# Interface changes in an antibody Fv against a bacterial sulfurtransferase

The target was a sulfurtransferase from Gammaproteobacteria. Its site was mostly helical, with a glutamate-rich stretch, a tryptophan and a patch of hydrophobic side chains.

Target sequence: MALEVNGKTIETDEEGYLINRADWNMEVAAAIAQAENLEMTETHWGLVEAVRNAYQKNRQHLSGNELVHMLGNHLTESAHETRKDVNAFLYKLFPHSPEKQLAKIAGLQKPLPADTE

Starting Fv: VH: QVQLVQSGAEVKKPGASVKVSCKASGYTFTRYYIHWVRQAPGQGLEWMGRIFPVNGDAKYAPRLQDRVTMTRDTSTSTVYMELSSLRSEDTAVYYCARLMRGDFGKEFVWGQGTTVTVSS VL: DVVMTQSPLSLPVTLGQPASISCKSSQSLDLSKGFAFLNWFQQRPGQSPRRLIYKGSTRDSGVPDRFSGSGSGTDFTLKISRVEAEDVGVYYCMQTLETRLTFGQGTRLEIK

All structures and binding effects here were computed and would need testing at the bench. Antibody residues are marked HC (heavy chain) or LC (light chain), and unmarked residues belong to the target. Numbering runs sequentially along each chain. Each variant was made from, and compared with, the best design so far, called the parent.

## HC Y33W

HC Y33, in CDR-H1, lay against M40, T41, E42 and W45, and hydrogen-bonded to W45 and the M40 backbone. The predicted effect of tryptophan on binding was severely detrimental. No reliable pose emerged, perhaps because the double ring was too large for this spot. The parent was kept.

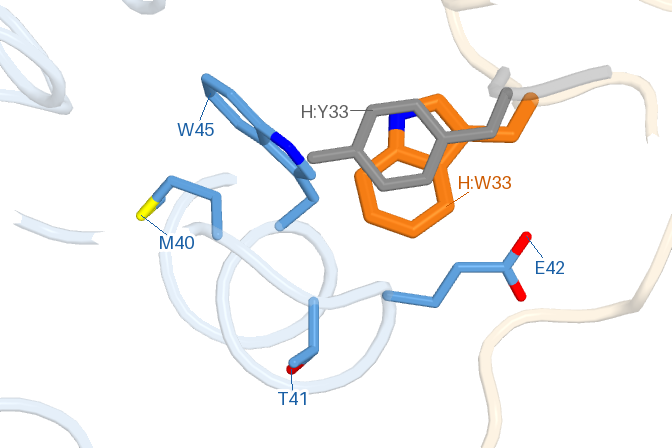
HC Y33W is shown with the old side chain gray, the new one orange, and target M40, T41, E42 and W45 blue. Throughout, dashed lines are the polar contacts of just the one model drawn; a bond that most other predictions lack is treated as absent in the text.

## HC M100S + LC L31P

HC M100, in CDR-H3, grazed E42, while LC L31, in CDR-L1, touched L75 and F89. Owing to the pair of changes, the modelled complex strengthened, and this variant became the parent. Serine still only grazed E42, and proline kept F89 but lost L75. These contacts did not explain the gain.

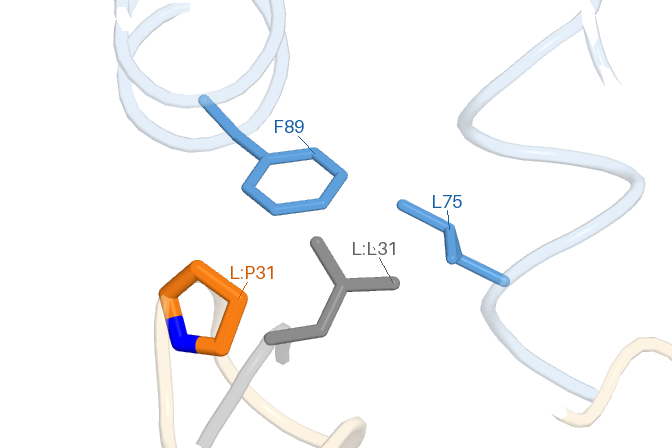
LC L31P is shown beside target L75 and F89.

## HC V54I + HC R101Y

HC V54, in CDR-H2, rested on M26 and E27. HC R101, in CDR-H3, formed salt bridges with E42 and E49 and leaned on W45 and G46. The direction of predicted binding was downward, so the parent stayed. The Fv adopted another pose, with isoleucine lacking a steady partner and tyrosine against N87. Losing a positive charge among glutamates was a plausible cause, though neither change was tested alone.

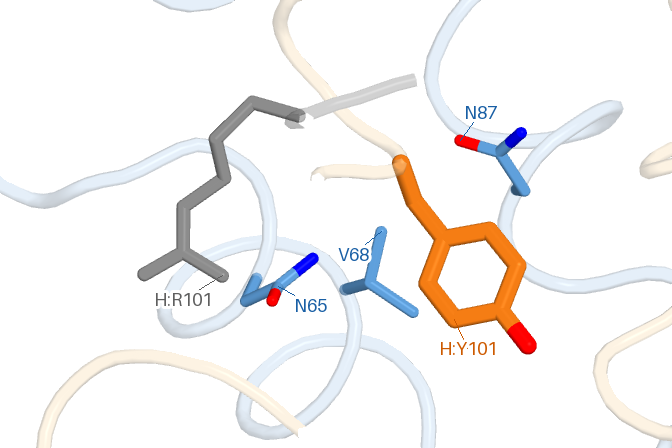
HC R101Y is shown near target N65, V68 and N87, with the old binder laid onto the new pose.

## LC P31L

This change restored leucine in place of LC P31, which touched F89. The variant seemed, by prediction, to bind about as strongly as the parent, and proline was retained. Leucine regained L75 while LC F35 lost it, possibly an even trade. The tie suggested that HC M100S had supplied most of the earlier gain.

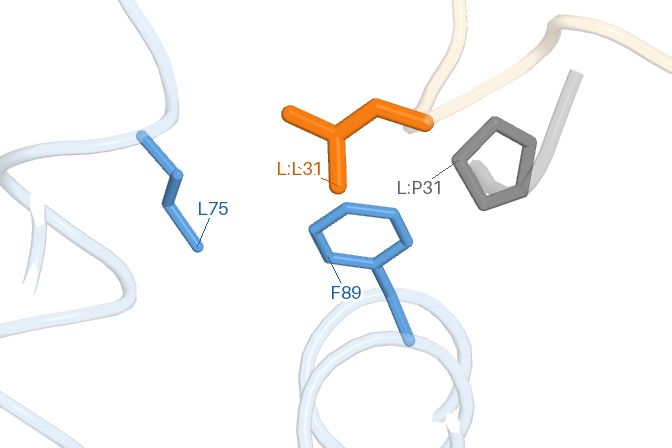
LC P31L is shown beside target L75 and F89.

## HC G102F

HC G102, in CDR-H3, brushed E42 and T43. Benchmarked against the parent, the phenylalanine variant ranked far lower for predicted binding and was dropped. It had no dependable pose. There was probably no room for a ring so near the helix, or the loop needed glycine's flexibility.

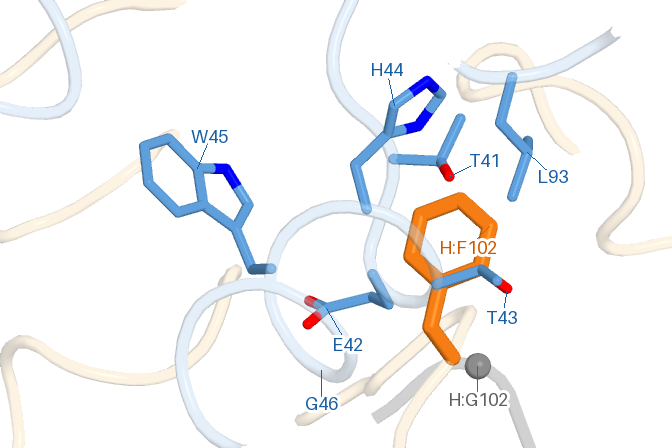
HC G102F is laid onto the parent's pose near target E42, T43, W45 and G46.

## HC Y33N + HC K59N

HC Y33 hydrogen-bonded to W45 and the M40 backbone, and HC K59, in CDR-H2, lay against E39. The two asparagines left the Fv a far weaker predicted binder and were discarded. The complex could not be placed with confidence. Loss of the ring, the charge or both may have been responsible.

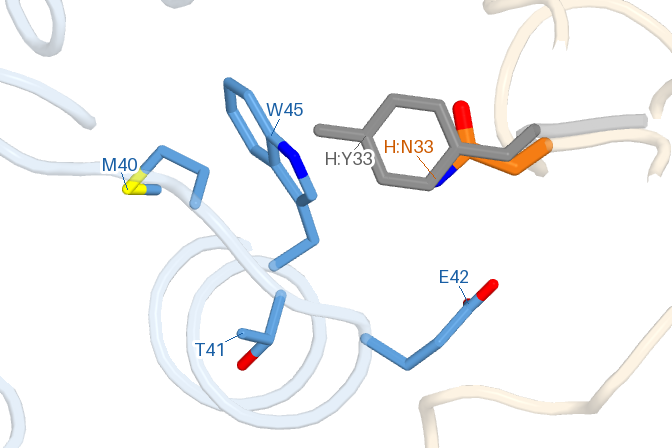
HC Y33N is shown with target M40, T41, E42 and W45.

## HC F52I

HC F52, in CDR-H2, sat against A30 and W45. The computed effect of isoleucine on binding was strongly detrimental, and phenylalanine stayed. No convincing pose was found. A branched aliphatic side chain probably could not replace a flat ring against the target's tryptophan.

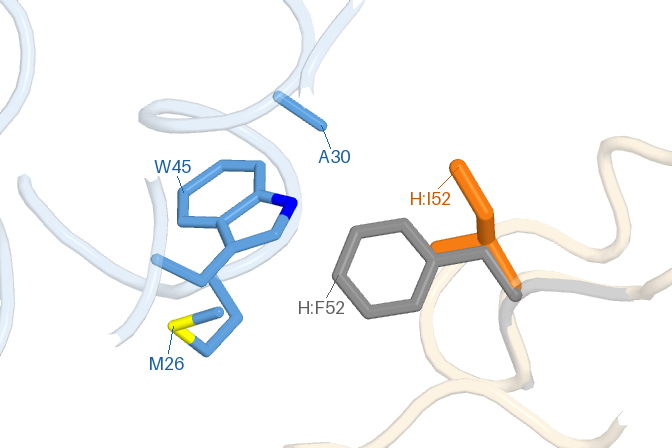
HC F52I is laid onto the parent's pose beside target M26, A30 and W45.

## LC S32I

LC S32, in CDR-L1, hydrogen-bonded to E81. Owing to the isoleucine, the predicted complex strengthened, and the change was carried forward. The new side chain nestled against L75, V86 and F89. Covering this hydrophobic patch apparently outweighed losing both the serine's hydrogen bond and one from LC T99 to the M40 backbone.

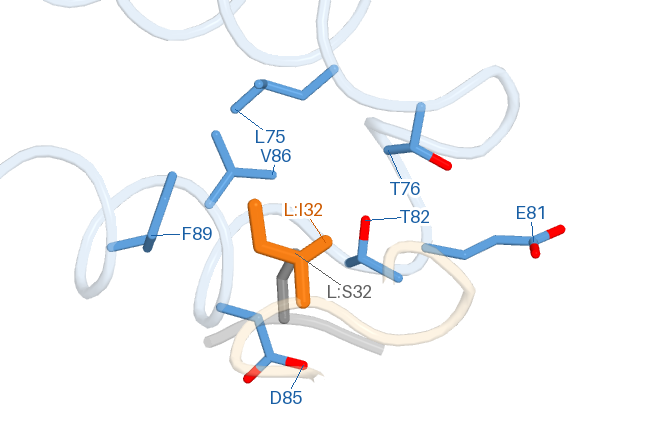
LC S32I is shown among target L75, E81, V86 and F89.

## HC R50E + HC N55Y

In CDR-H2, HC R50 made glancing contact with M40, as HC N55 did with A30 and Q34. Predicted binding moved steeply downward, and the parent stood. With no trustworthy pose, the cause was unclear. Glutamate may have been repelled by the acidic site, or tyrosine may have crowded the helix around A30.

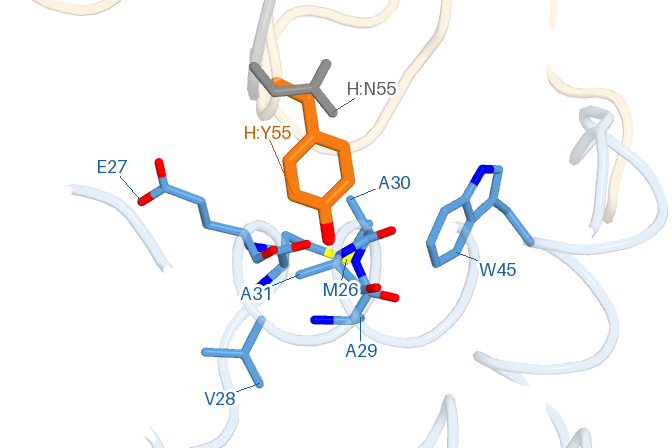
HC N55Y is laid onto the parent's pose near target M26, E27, A30 and W45.

## HC Y33F + HC F104Y

HC Y33 held its hydrogen bonds to M40 and W45, while HC F104, in CDR-H3, touched G46, L47, H74 and L75. In the model, this variant appeared to bind about as strongly as the parent, which was kept. Phenylalanine lost the hydrogen bonds but preserved the packing, and the new tyrosine retained H74 and L75. Unless the changes offset each other, the ring of HC Y33 mattered more than its hydroxyl.

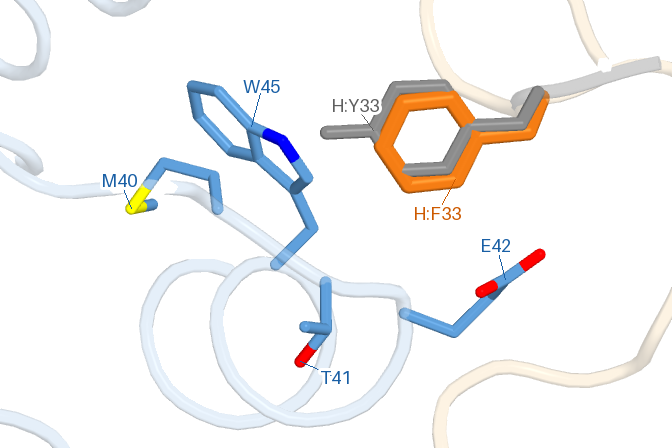
HC Y33F is shown with target M40, T41, E42 and W45.

## HC Y33W + HC K59N

HC Y33 sat among M40, T41, E42 and W45, and HC K59 formed a salt bridge with E39. Set against the parent, the variant ranked far lower for computed binding and was dropped. It gave no reliable pose. Tryptophan alone had done the same earlier, so the asparagine's share could not be judged.

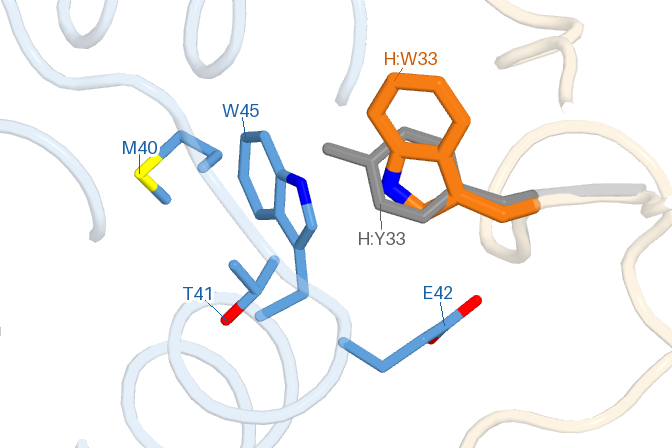
HC Y33W is laid onto the parent's pose with target M40, T41, E42 and W45.

## HC K59E

This change reversed the charge of HC K59, the salt-bridge partner of E39. It left the Fv a much weaker predicted binder, and lysine was retained. The pose became uncertain, plausibly because attraction to E39 had turned into repulsion.

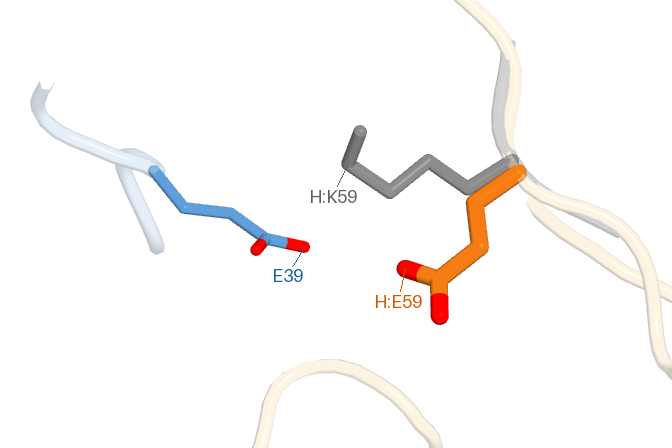
HC K59E is laid onto the parent's pose beside target E39.

## HC F52Y

In this parent, HC F52 touched M26 and W45. The predicted effect of adding a hydroxyl was detrimental, so the parent remained. Tyrosine kept W45 but exchanged M26 for A30. The polar group may have suited these nonpolar surroundings poorly, although keeping a ring appeared less costly than isoleucine had been.

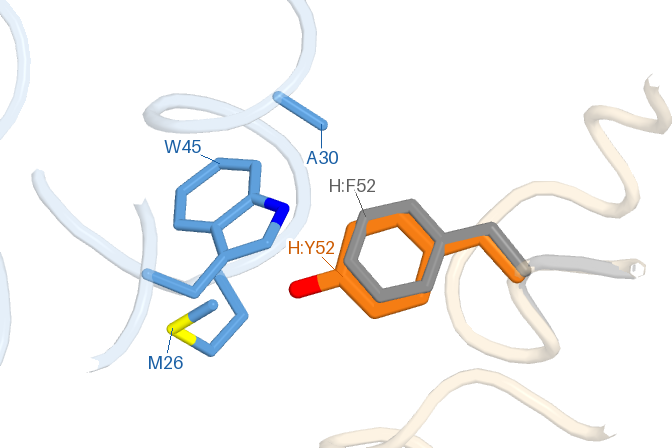
HC F52Y is shown with target M26, A30 and W45.

## HC Y33T

The ring of HC Y33 spanned M40, T41, E42 and W45. Owing to the threonine, the modelled complex weakened greatly, and the change was rejected. Threonine hydrogen-bonded to E42, and HC R50 gained a salt bridge with E39. These polar contacts apparently could not make up for the ring's packing.

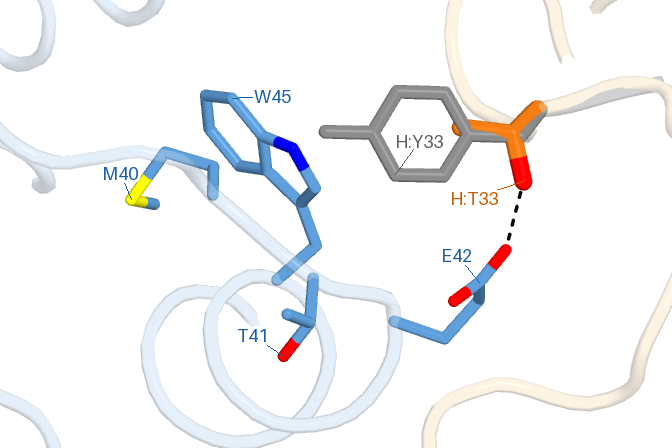
HC Y33T is shown with target M40, T41, E42 and W45.

## HC F52K + HC F104I

HC F52 rested on M26 and W45, and HC F104 on G46, L47, H74 and L75. The direction of expected binding was downward, and both phenylalanines stayed. In an altered pose, lysine bonded to the L38 backbone and paired with E39, while isoleucine met M26. The rings may have helped orient the Fv, but their separate roles were unresolved here.

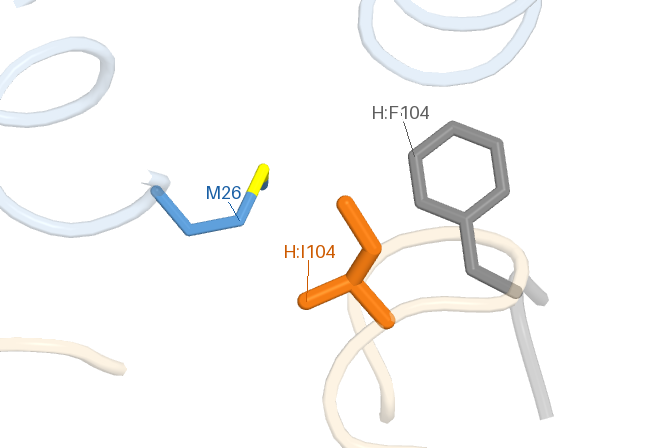
HC F104I is shown near target M26, with the old binder laid onto the new pose.

## HC Y33T + HC R101M

HC Y33 lay against M40, T41, E42 and W45, while HC R101 touched W45 and G46 and paired with E49. The variant seemed, by computation, to bind far less strongly than the parent and was set aside. Threonine hydrogen-bonded to E42, and methionine touched E42 and T43 with no salt bridge. HC Y33T alone had caused a large drop, so any cost of methionine was hidden.

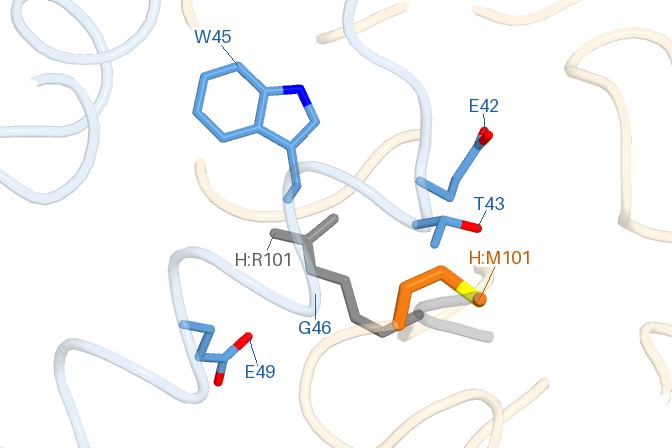
HC R101M is shown with target E42, T43, W45, G46 and E49.

## LC L101W

LC L101, in CDR-L3, had no lasting contact with the target. Benchmarked against the parent, the tryptophan variant ranked higher for predicted binding and replaced it. Tryptophan itself only brushed E42. Elsewhere, HC R50 gained a hydrogen bond to the M40 backbone, HC F52 reached A30, and HC R101 traded G46 for M26, while HC R31 lost a salt bridge with E49. The larger ring may have acted indirectly, by adjusting the heavy-chain loops.

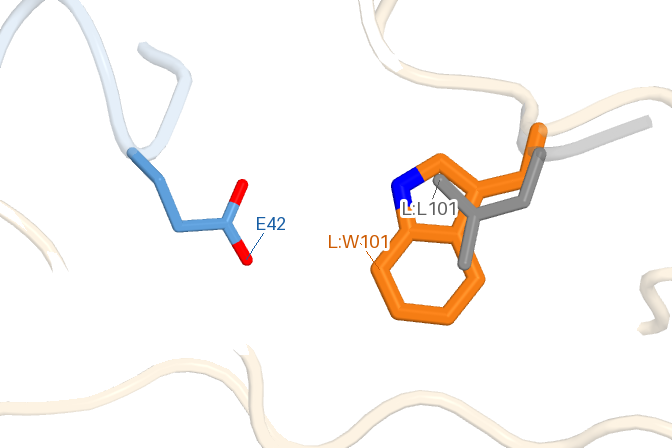
LC L101W is shown beside target E42.

## HC M100S + LC L31P + LC S32I + LC L101W

The best design carried these four changes. It ranked far above the start for predicted binding, and its interface was modelled with confidence.

Final Fv: VH: QVQLVQSGAEVKKPGASVKVSCKASGYTFTRYYIHWVRQAPGQGLEWMGRIFPVNGDAKYAPRLQDRVTMTRDTSTSTVYMELSSLRSEDTAVYYCARLSRGDFGKEFVWGQGTTVTVSS VL: DVVMTQSPLSLPVTLGQPASISCKSSQSLDPIKGFAFLNWFQQRPGQSPRRLIYKGSTRDSGVPDRFSGSGSGTDFTLKISRVEAEDVGVYYCMQTLETRWTFGQGTRLEIK

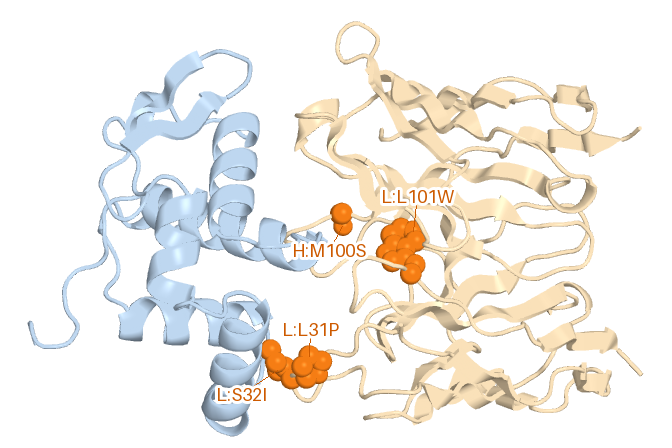
The whole final complex is shown with the target pale blue, the binder pale orange, and side chains that differ from the start as orange spheres.

## What the predictions favored

At the centre, the predictions favored a single aromatic ring at HC 33, tyrosine or probably phenylalanine, and phenylalanine at HC 52, both against W45. The acidic residues suited positive partners: HC K59 for E39 and, less certainly, HC R101 for E49. The patch of L75, V86 and F89 preferred hydrophobic isoleucine to serine at LC 32, with HC F104 covering H74 and L75. Serine at HC 100 and tryptophan at LC 101 appeared helpful despite little direct contact, and LC 31 accepted proline or leucine.

The predictions argued against tryptophan or small polar residues at HC 33, an aliphatic or hydroxyl-bearing replacement for HC F52, a negative charge at HC 59, and a bulky ring in place of HC G102.